User: The target is the DNA topology modulation protein FlaR from Eubacteriales: MKITVLGYAGSGKTYLSDYISEKKNIPVLHLDEIKWDKEWNPIDDSLVLPQVSDFMAKDRWIIDGYYKYLFYDERLEKADMIVLLLLPRLTCFYRAVKRTKSRRQDGYKNDLNRWFVKFTLFGCRNKERRQSYAEIVEKYKDKTIVLKSQRQVSEFMKSI

The starting minibinder is: VTLEELLALIFGGSSPSPESKAVEKKYAATVDDDDDDDDLDDEQEKKLKAAMDKRIDVILKVLN

The predicted pose of the binder on its target:
């Protein structure tokens, strides 16, 4: 069972991916955790790319994250299920703020700045991103689940 | 910080233009986590960006 999880920043991708991983005993890779160090510096692609490709060689996996240069097309094609978390803008922003403040207790540097606000509210759901998600729904309709509210997320979680 | 408090912070709580009130009202309607999506048209998104840019320093101070 191979699952690709995508969605807006703050939509709960990490929480849902961890939930599925624990319930189904499927290994999970959170792309944000291997792309960034705790000071929010990008990790070099020469170190990240092999980690993603090695992880994708497993018979069972969950991968969450957008990063098109990290085998995005292959993650979509090889997935048995694609989950899109397209929750409302301010809900996602509120959750992203709460999460980044919580991460400071885990040693992460404060990244709650102007870039964070602009990306979380606008950048991660810009026209290009929205078009990418629409293309997923069109091309992979039979294996794509779109969740647009917390109620739909909760119903999905109960169904698995 | 609640979603209602965030809305007040973004829009300043003053008597803004009718267009800003329409955007604020649309978001207030989504507070209850129902099935309504918050798709903003291009003009509504532009107004939200303008409201955020106007108050960004106050917002960051409150959120931090």
């Amino acid at each position: 069972m191979k699952i690709t999880v995508l969605g807006y920043a703050g939509s709960g991708k990490t929480y849902l991916s961890d939930y599925i991983s624990e319930k189904k005993n499927i290994p999970v890779l959170h792309l944000d955790e291997i792309k960034w160090d705790k000071e929010w510096n990008p990790i070099d692609d020469s170190l990240v790319l092999p980690q993603v490709s090695d992880f994708m060689a497993k018979d069972r996996w969950i991968i969450d994250g957008y990063y098109k240069y990290l085998f995005y097309d292959e993650r979509l094609e090889k997935a048995d299920m694609i989950v899109l978390l397209l929750l409302p803008r301010l809900t996602c922003f509120y959750r992203a703020v709460k999460r980044t403040k919580s991460r400071r207790q885990d040693g992460y540097k404060n990244d709650l700045n102007r870039w964070f606000v602009k990306f979380t509210l606008f950048g991660c759901r810009n026209k290009e991103r929205r078009q990418s998600y629409a293309e997923i729904v069109e091309k992979y309709k039979d294996k794509t689940i779109v969740l647009k509210s917390q109620r739909q997320v909760s119903e999905f979680m109960k169904s698995i | 910080v609640t979603l209602e408090e965030l809305l007040a912070l973004i829009f300043g709580g003053s008597s803004p233009s009718p267009e800003s009130k329409a955007v604020e009202k649309k978001y207030a309607a989504t507070v209850d986590d129902d099935d309504d999506d918050d798709d903003l048209d291009d003009e509504q998104e532009k107004k939200l960006k303008a409201a955020m840019d106007k108050r960004i320093d106050v917002i960051l101070k409150v959120l931090n």

Where do they meet?

Reply: On a mostly helical surface of the target, where L90, F93, Y94, V117 and F122 lie among basic residues such as R89, R114 and R125. The binder contributes three helices, an acidic loop and both chain ends. All structures and binding effects here are model predictions, not experimental findings.

User: Each mutant alters the parent, the best binder so far. What's the predicted outcome of D38->L?

Reply: No meaningful shift, so the parent stays. This loop residue gives up its salt bridge with target R125 and its contact with P88, but leucine lies against R89 and L90. Binder D37 picks up P88, which may compensate.

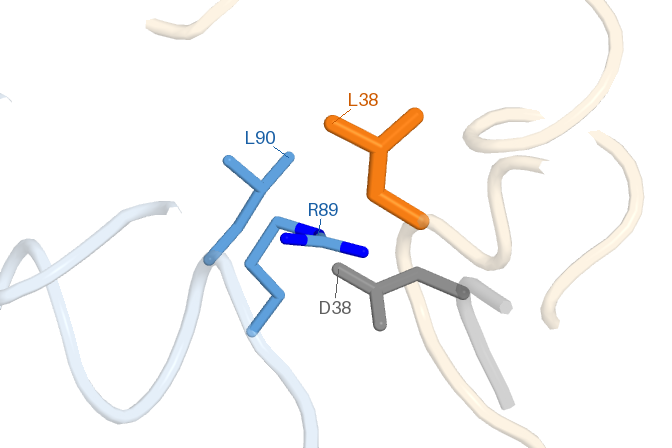
D38->L by target R89 and L90, with the old binder overlaid on the new pose (old side chain gray, new orange, target blue). Each close-up shows one of several predicted models, with close polar atoms joined by dashes; the text goes by what most predictions agree on, which may be fewer bonds.

User: True or false: L63->N is predicted to cost the binder some of its binding.

Reply: True, and it is dropped. Near the end of helix 3, leucine rests on target F93 and V97. The mutant has no reliable pose, but a polar amide probably suits that greasy patch poorly.

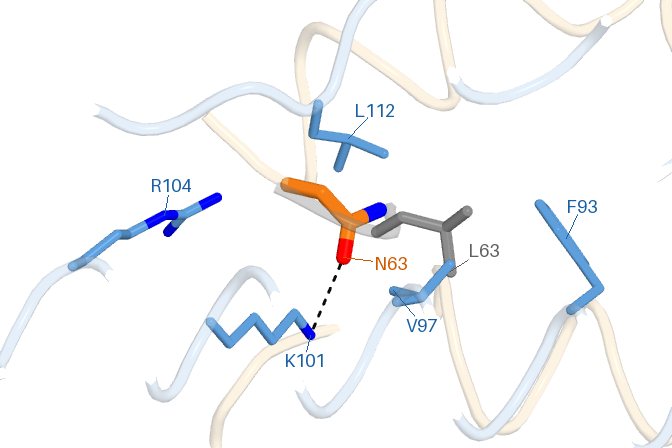
L63->N with target F93, V97, K101, R104 and L112.

User: Does M52->V compromise recognition of the target?

Reply: No, predicted recognition improves, making this the new parent. In helix 3, methionine touches target V117 and F122, whereas valine touches L121 and F122. Binder D53 also gains a salt bridge with target K118. The shorter side chain may let the helix settle more snugly.

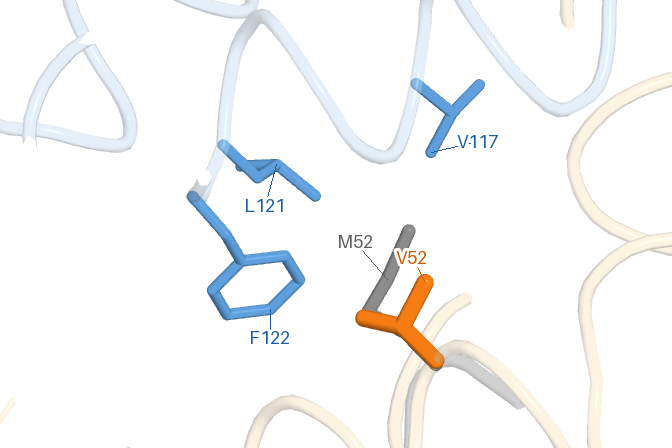
M52->V with target V117, L121 and F122.

User: What's the binding outcome of V1->M, L7->I and I10->V together?

Reply: Little predicted change, so none is kept. Residue 1 retains its hydrogen bond to target Y94, which uses the backbone and needs no particular side chain. In helix 1, positions 7 and 10 ease away from target L90, while binder L6 gains contact with Y94.

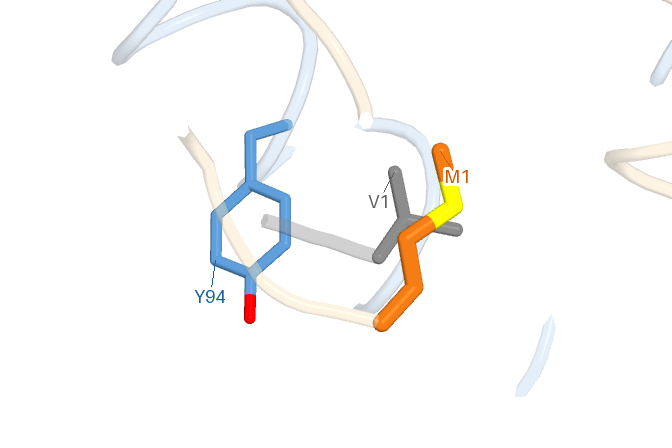
V1->M beside target Y94.

User: True or false: R55->D would weaken predicted binding.

Reply: True, so R55 stays. Neither residue makes lasting contact with the target, yet binder L3 and L7 leave target L90, and Y27 loses its hydrogen bond to R89. Aspartate is a poor helix former and may disturb helix 3, an indirect effect.

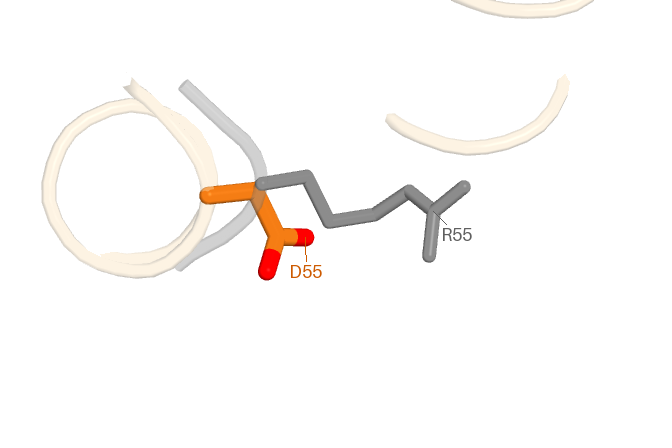
R55->D, with no target residue near enough to draw.

User: Does D37->E compromise recognition?

Reply: No, predicted recognition is essentially unaffected, and the parent stands. The loop aspartate has no stable partner, and the longer glutamate only grazes target P88.

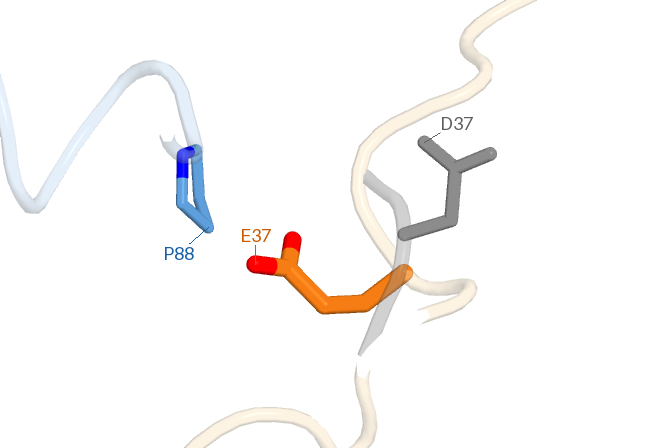
D37->E near target P88.

User: What's the outcome of V1->F, V52->Q and D53->Y?

Reply: A large reduction in predicted binding, with no dependable pose, so they are discarded. Glutamine puts a polar group where valine meets target L121 and F122, and tyrosine removes the charge that pairs with K118. Either could hurt, but neither can be separated from the phenylalanine at position 1, beside target Y94.

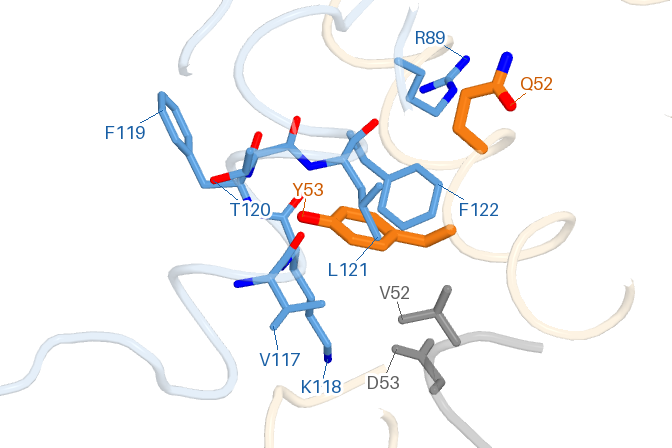
V52->Q and D53->Y overlaid on the earlier design's pose, near target V117, K118, L121 and F122.

User: True or false: K49->E is expected to cost some binding.

Reply: False; predicted binding holds about level, and the mutation is not adopted. Both side chains lie against target F122 from helix 3. Glutamate adds packing and a salt bridge with K118, a sensible charge match that brings no clear gain in this parent.

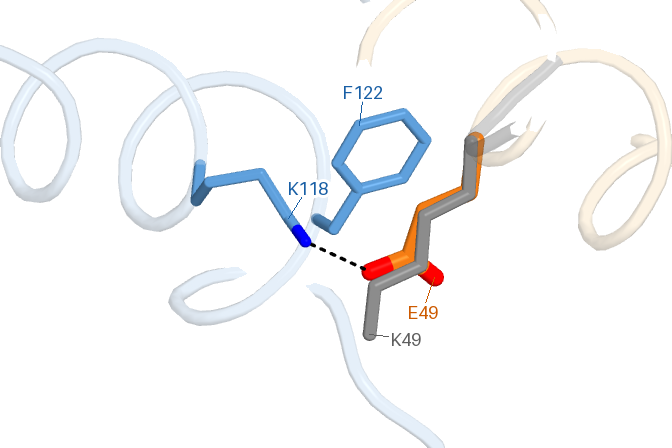
K49->E with target K118 and F122.

User: Does N64->V compromise recognition?

Reply: Yes, predicted recognition suffers, so N64 stays. This terminal asparagine hydrogen-bonds to target R104, N110 and the backbone of L112. Valine merely brushes K101 and L112, and its lack of a polar side chain likely explains the loss.

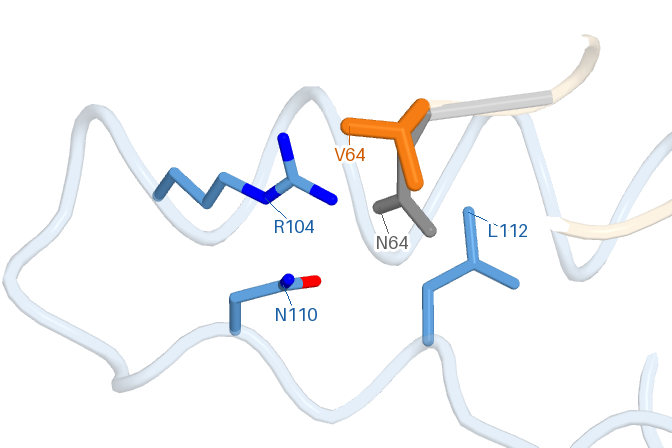
N64->V with target R104, N110 and L112.

User: What's the binding outcome of V52->Y?

Reply: A large predicted reduction, and valine remains. No trustworthy pose emerges, but the space by target L121 and F122 is probably too tight for an aromatic ring. That fits valine also outperforming the longer methionine.

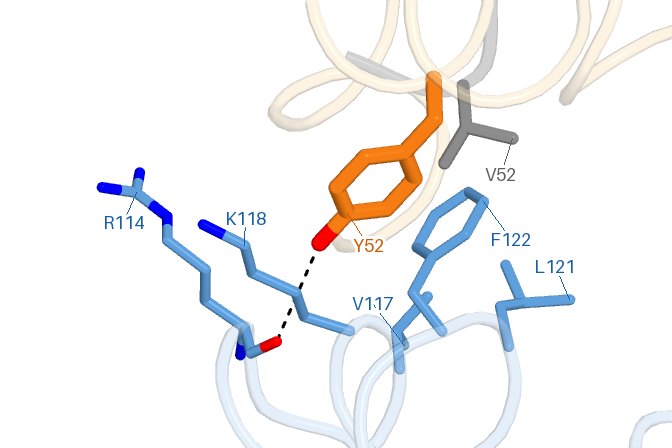
V52->Y among target R114, V117, K118, L121 and F122.

User: True or false: V1->Y, L6->M and K49->S together would lower predicted binding.

Reply: False; it is roughly retained, and the parent is unchanged. Tyrosine packs against target Y94 in place of the backbone hydrogen bond. Methionine keeps F93 but lets go of L90, and serine keeps F122 while hydrogen-bonding to K118. Gains and losses may cancel.

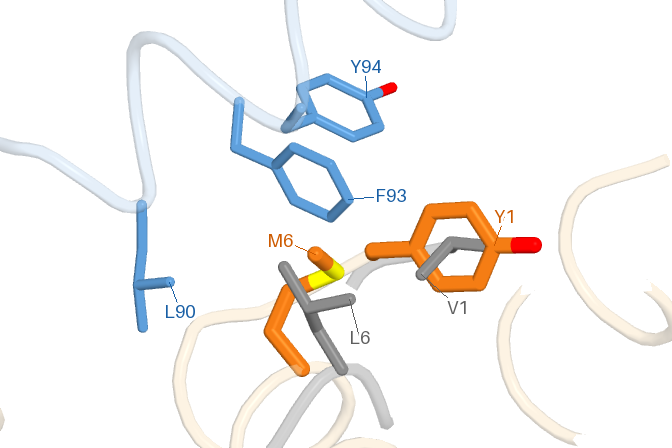
L6->M and V1->Y with target L90, F93 and Y94.

User: Do L3->K, Y27->F and D35->E compromise recognition?

Reply: No, predicted recognition improves, and all three enter the parent. In helix 1, lysine keeps leucine's contact with target L90, extends to T91 and Y94, and hydrogen-bonds to T91, as suits a long chain with a polar tip. In helix 2, phenylalanine loses the hydrogen bond to R89 but still rests on R89 and L90. The loop glutamate only skims target S149. Since they come together, none can take the credit.

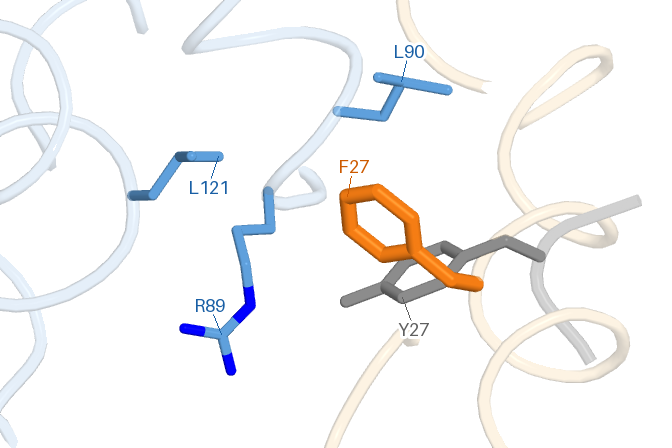
Y27->F with target R89, L90 and L121.

User: What's the outcome of D33->E, D34->G and L60->V?

Reply: A reduction in predicted binding, so they are set aside. Loop position 33 loses its faint contact with target T91 and S149, and position 34 stays marginal. Valine, like leucine, meets target N113 and R114. Binder K3 loses its hydrogen bond to T91. Glycine might loosen the loop, but the cause is unresolved.

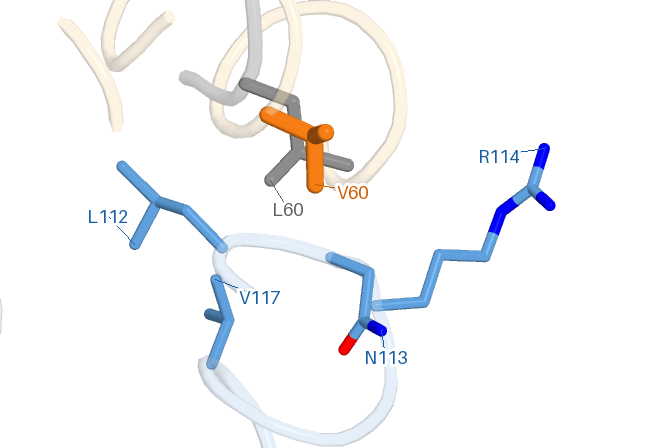
L60->V, from the combined mutant, with target L112, N113, R114 and V117.

User: True or false: L60->V alone would cost some predicted binding.

Reply: False; it stays about the same, and the parent keeps leucine. The smaller side chain still reaches target N113 and R114 from helix 3. That suggests the previous loss involves the loop mutations, by themselves or combined with valine.

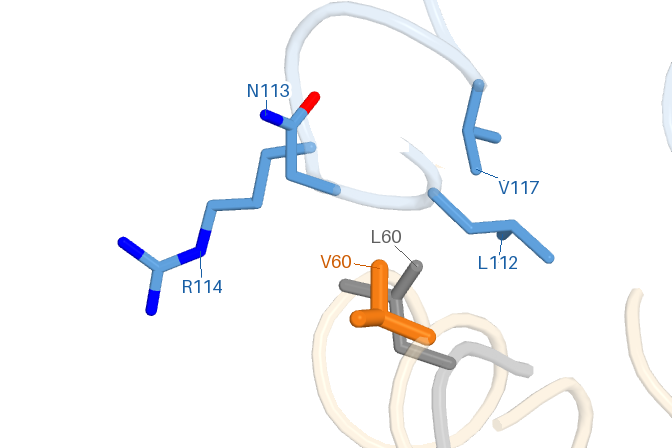
L60->V alone, with target L112, N113, R114 and V117.

User: Does D37->E compromise recognition in the current parent?

Reply: No, predicted recognition is again about level, so aspartate stays. It scarcely reaches target K148, whereas glutamate hydrogen-bonds to Y8 and forms a salt bridge with R125. The contacts don't explain why that brings no benefit.

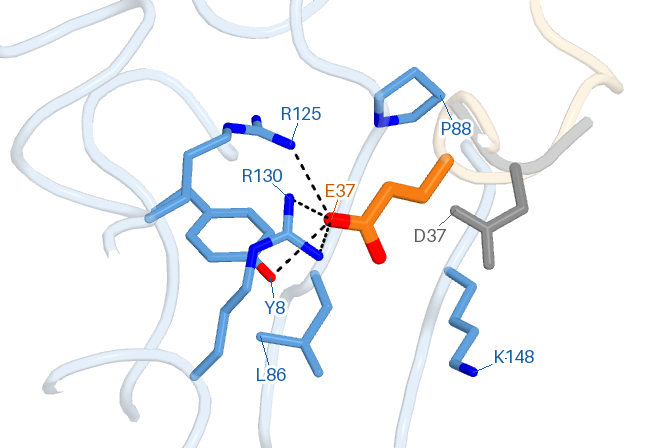
D37->E with target Y8, P88, R125 and K148.

User: What's the binding outcome of K49->E in the current parent?

Reply: A predicted improvement, and it is carried forward. As before, glutamate keeps target F122 and pairs with K118, plausibly a better neighbour than another positive charge. This time binder L7 also regains target L90, and D37 settles against P88 and the R89 backbone. The mutation's value seems to depend on the surrounding sequence.

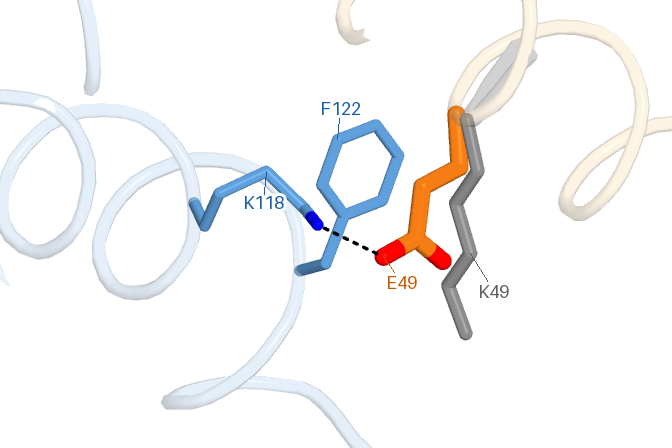
K49->E with target K118 and F122.

User: True or false: V1->M, A22->K and D37->E together would reduce predicted binding.

Reply: True, and by a lot, so none is kept. Methionine makes a backbone hydrogen bond to target Y94, but binder K3 and L6 lose their packing there. Glutamate keeps the R125 salt bridge while trading P88 and the R89 backbone for Y8. Position 22, in helix 2, has no steady partner either way. The other two mutations are tolerated in earlier parents, which casts suspicion on A22->K, but D37 now has more to lose, so the blame is uncertain.

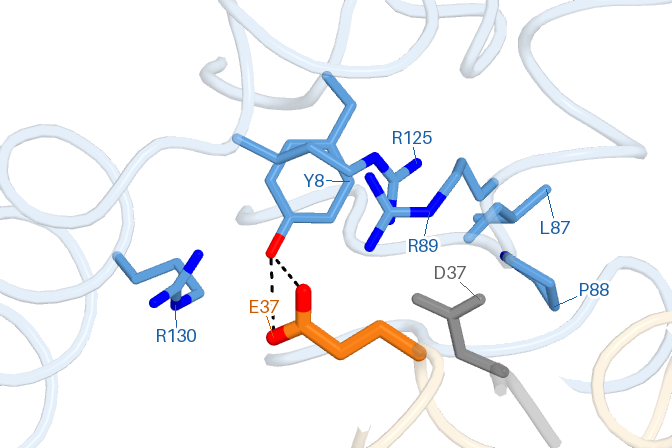
D37->E with target Y8, P88, R89 and R125.

User: Which design is best overall?

Reply: The one carrying L3->K, Y27->F, D35->E, K49->E and M52->V. Its predicted binding is far better than at the start, with a confidently modelled interface.

Its sequence is: VTKEELLALIFGGSSPSPESKAVEKKFAATVDDDEDDDDLDDEQEKKLEAAVDKRIDVILKVLN

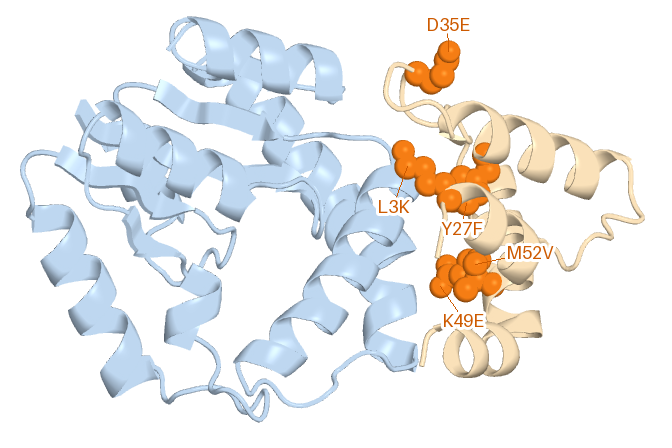
The final complex, with the target pale blue, the binder pale orange and side chains that differ from the start as orange spheres.

User: What does this target want from a binder?

Reply: The predictions favor nonpolar packing bordered by acidic side chains. Binder position 52 does best with a compact hydrophobe against target L121 and F122, while binder L48, I56 and L60 continue that face of helix 3. Position 63 favors leucine by target V97, and 64 favors asparagine's hydrogen bonds to R104, N110 and L112.

Binder K3, L6, L7 and F27 cover the patch around target L90. Among the acids, binder E49 and D53 pair with target K118, D38 and E45 with R89, and D37 with R125.

The predictions argue against a bulky ring at 52, asparagine at 63, valine at 64 and aspartate at 55. They also suggest caution with residues that hardly touch the target, and with assuming that an extra salt bridge will help in every parent.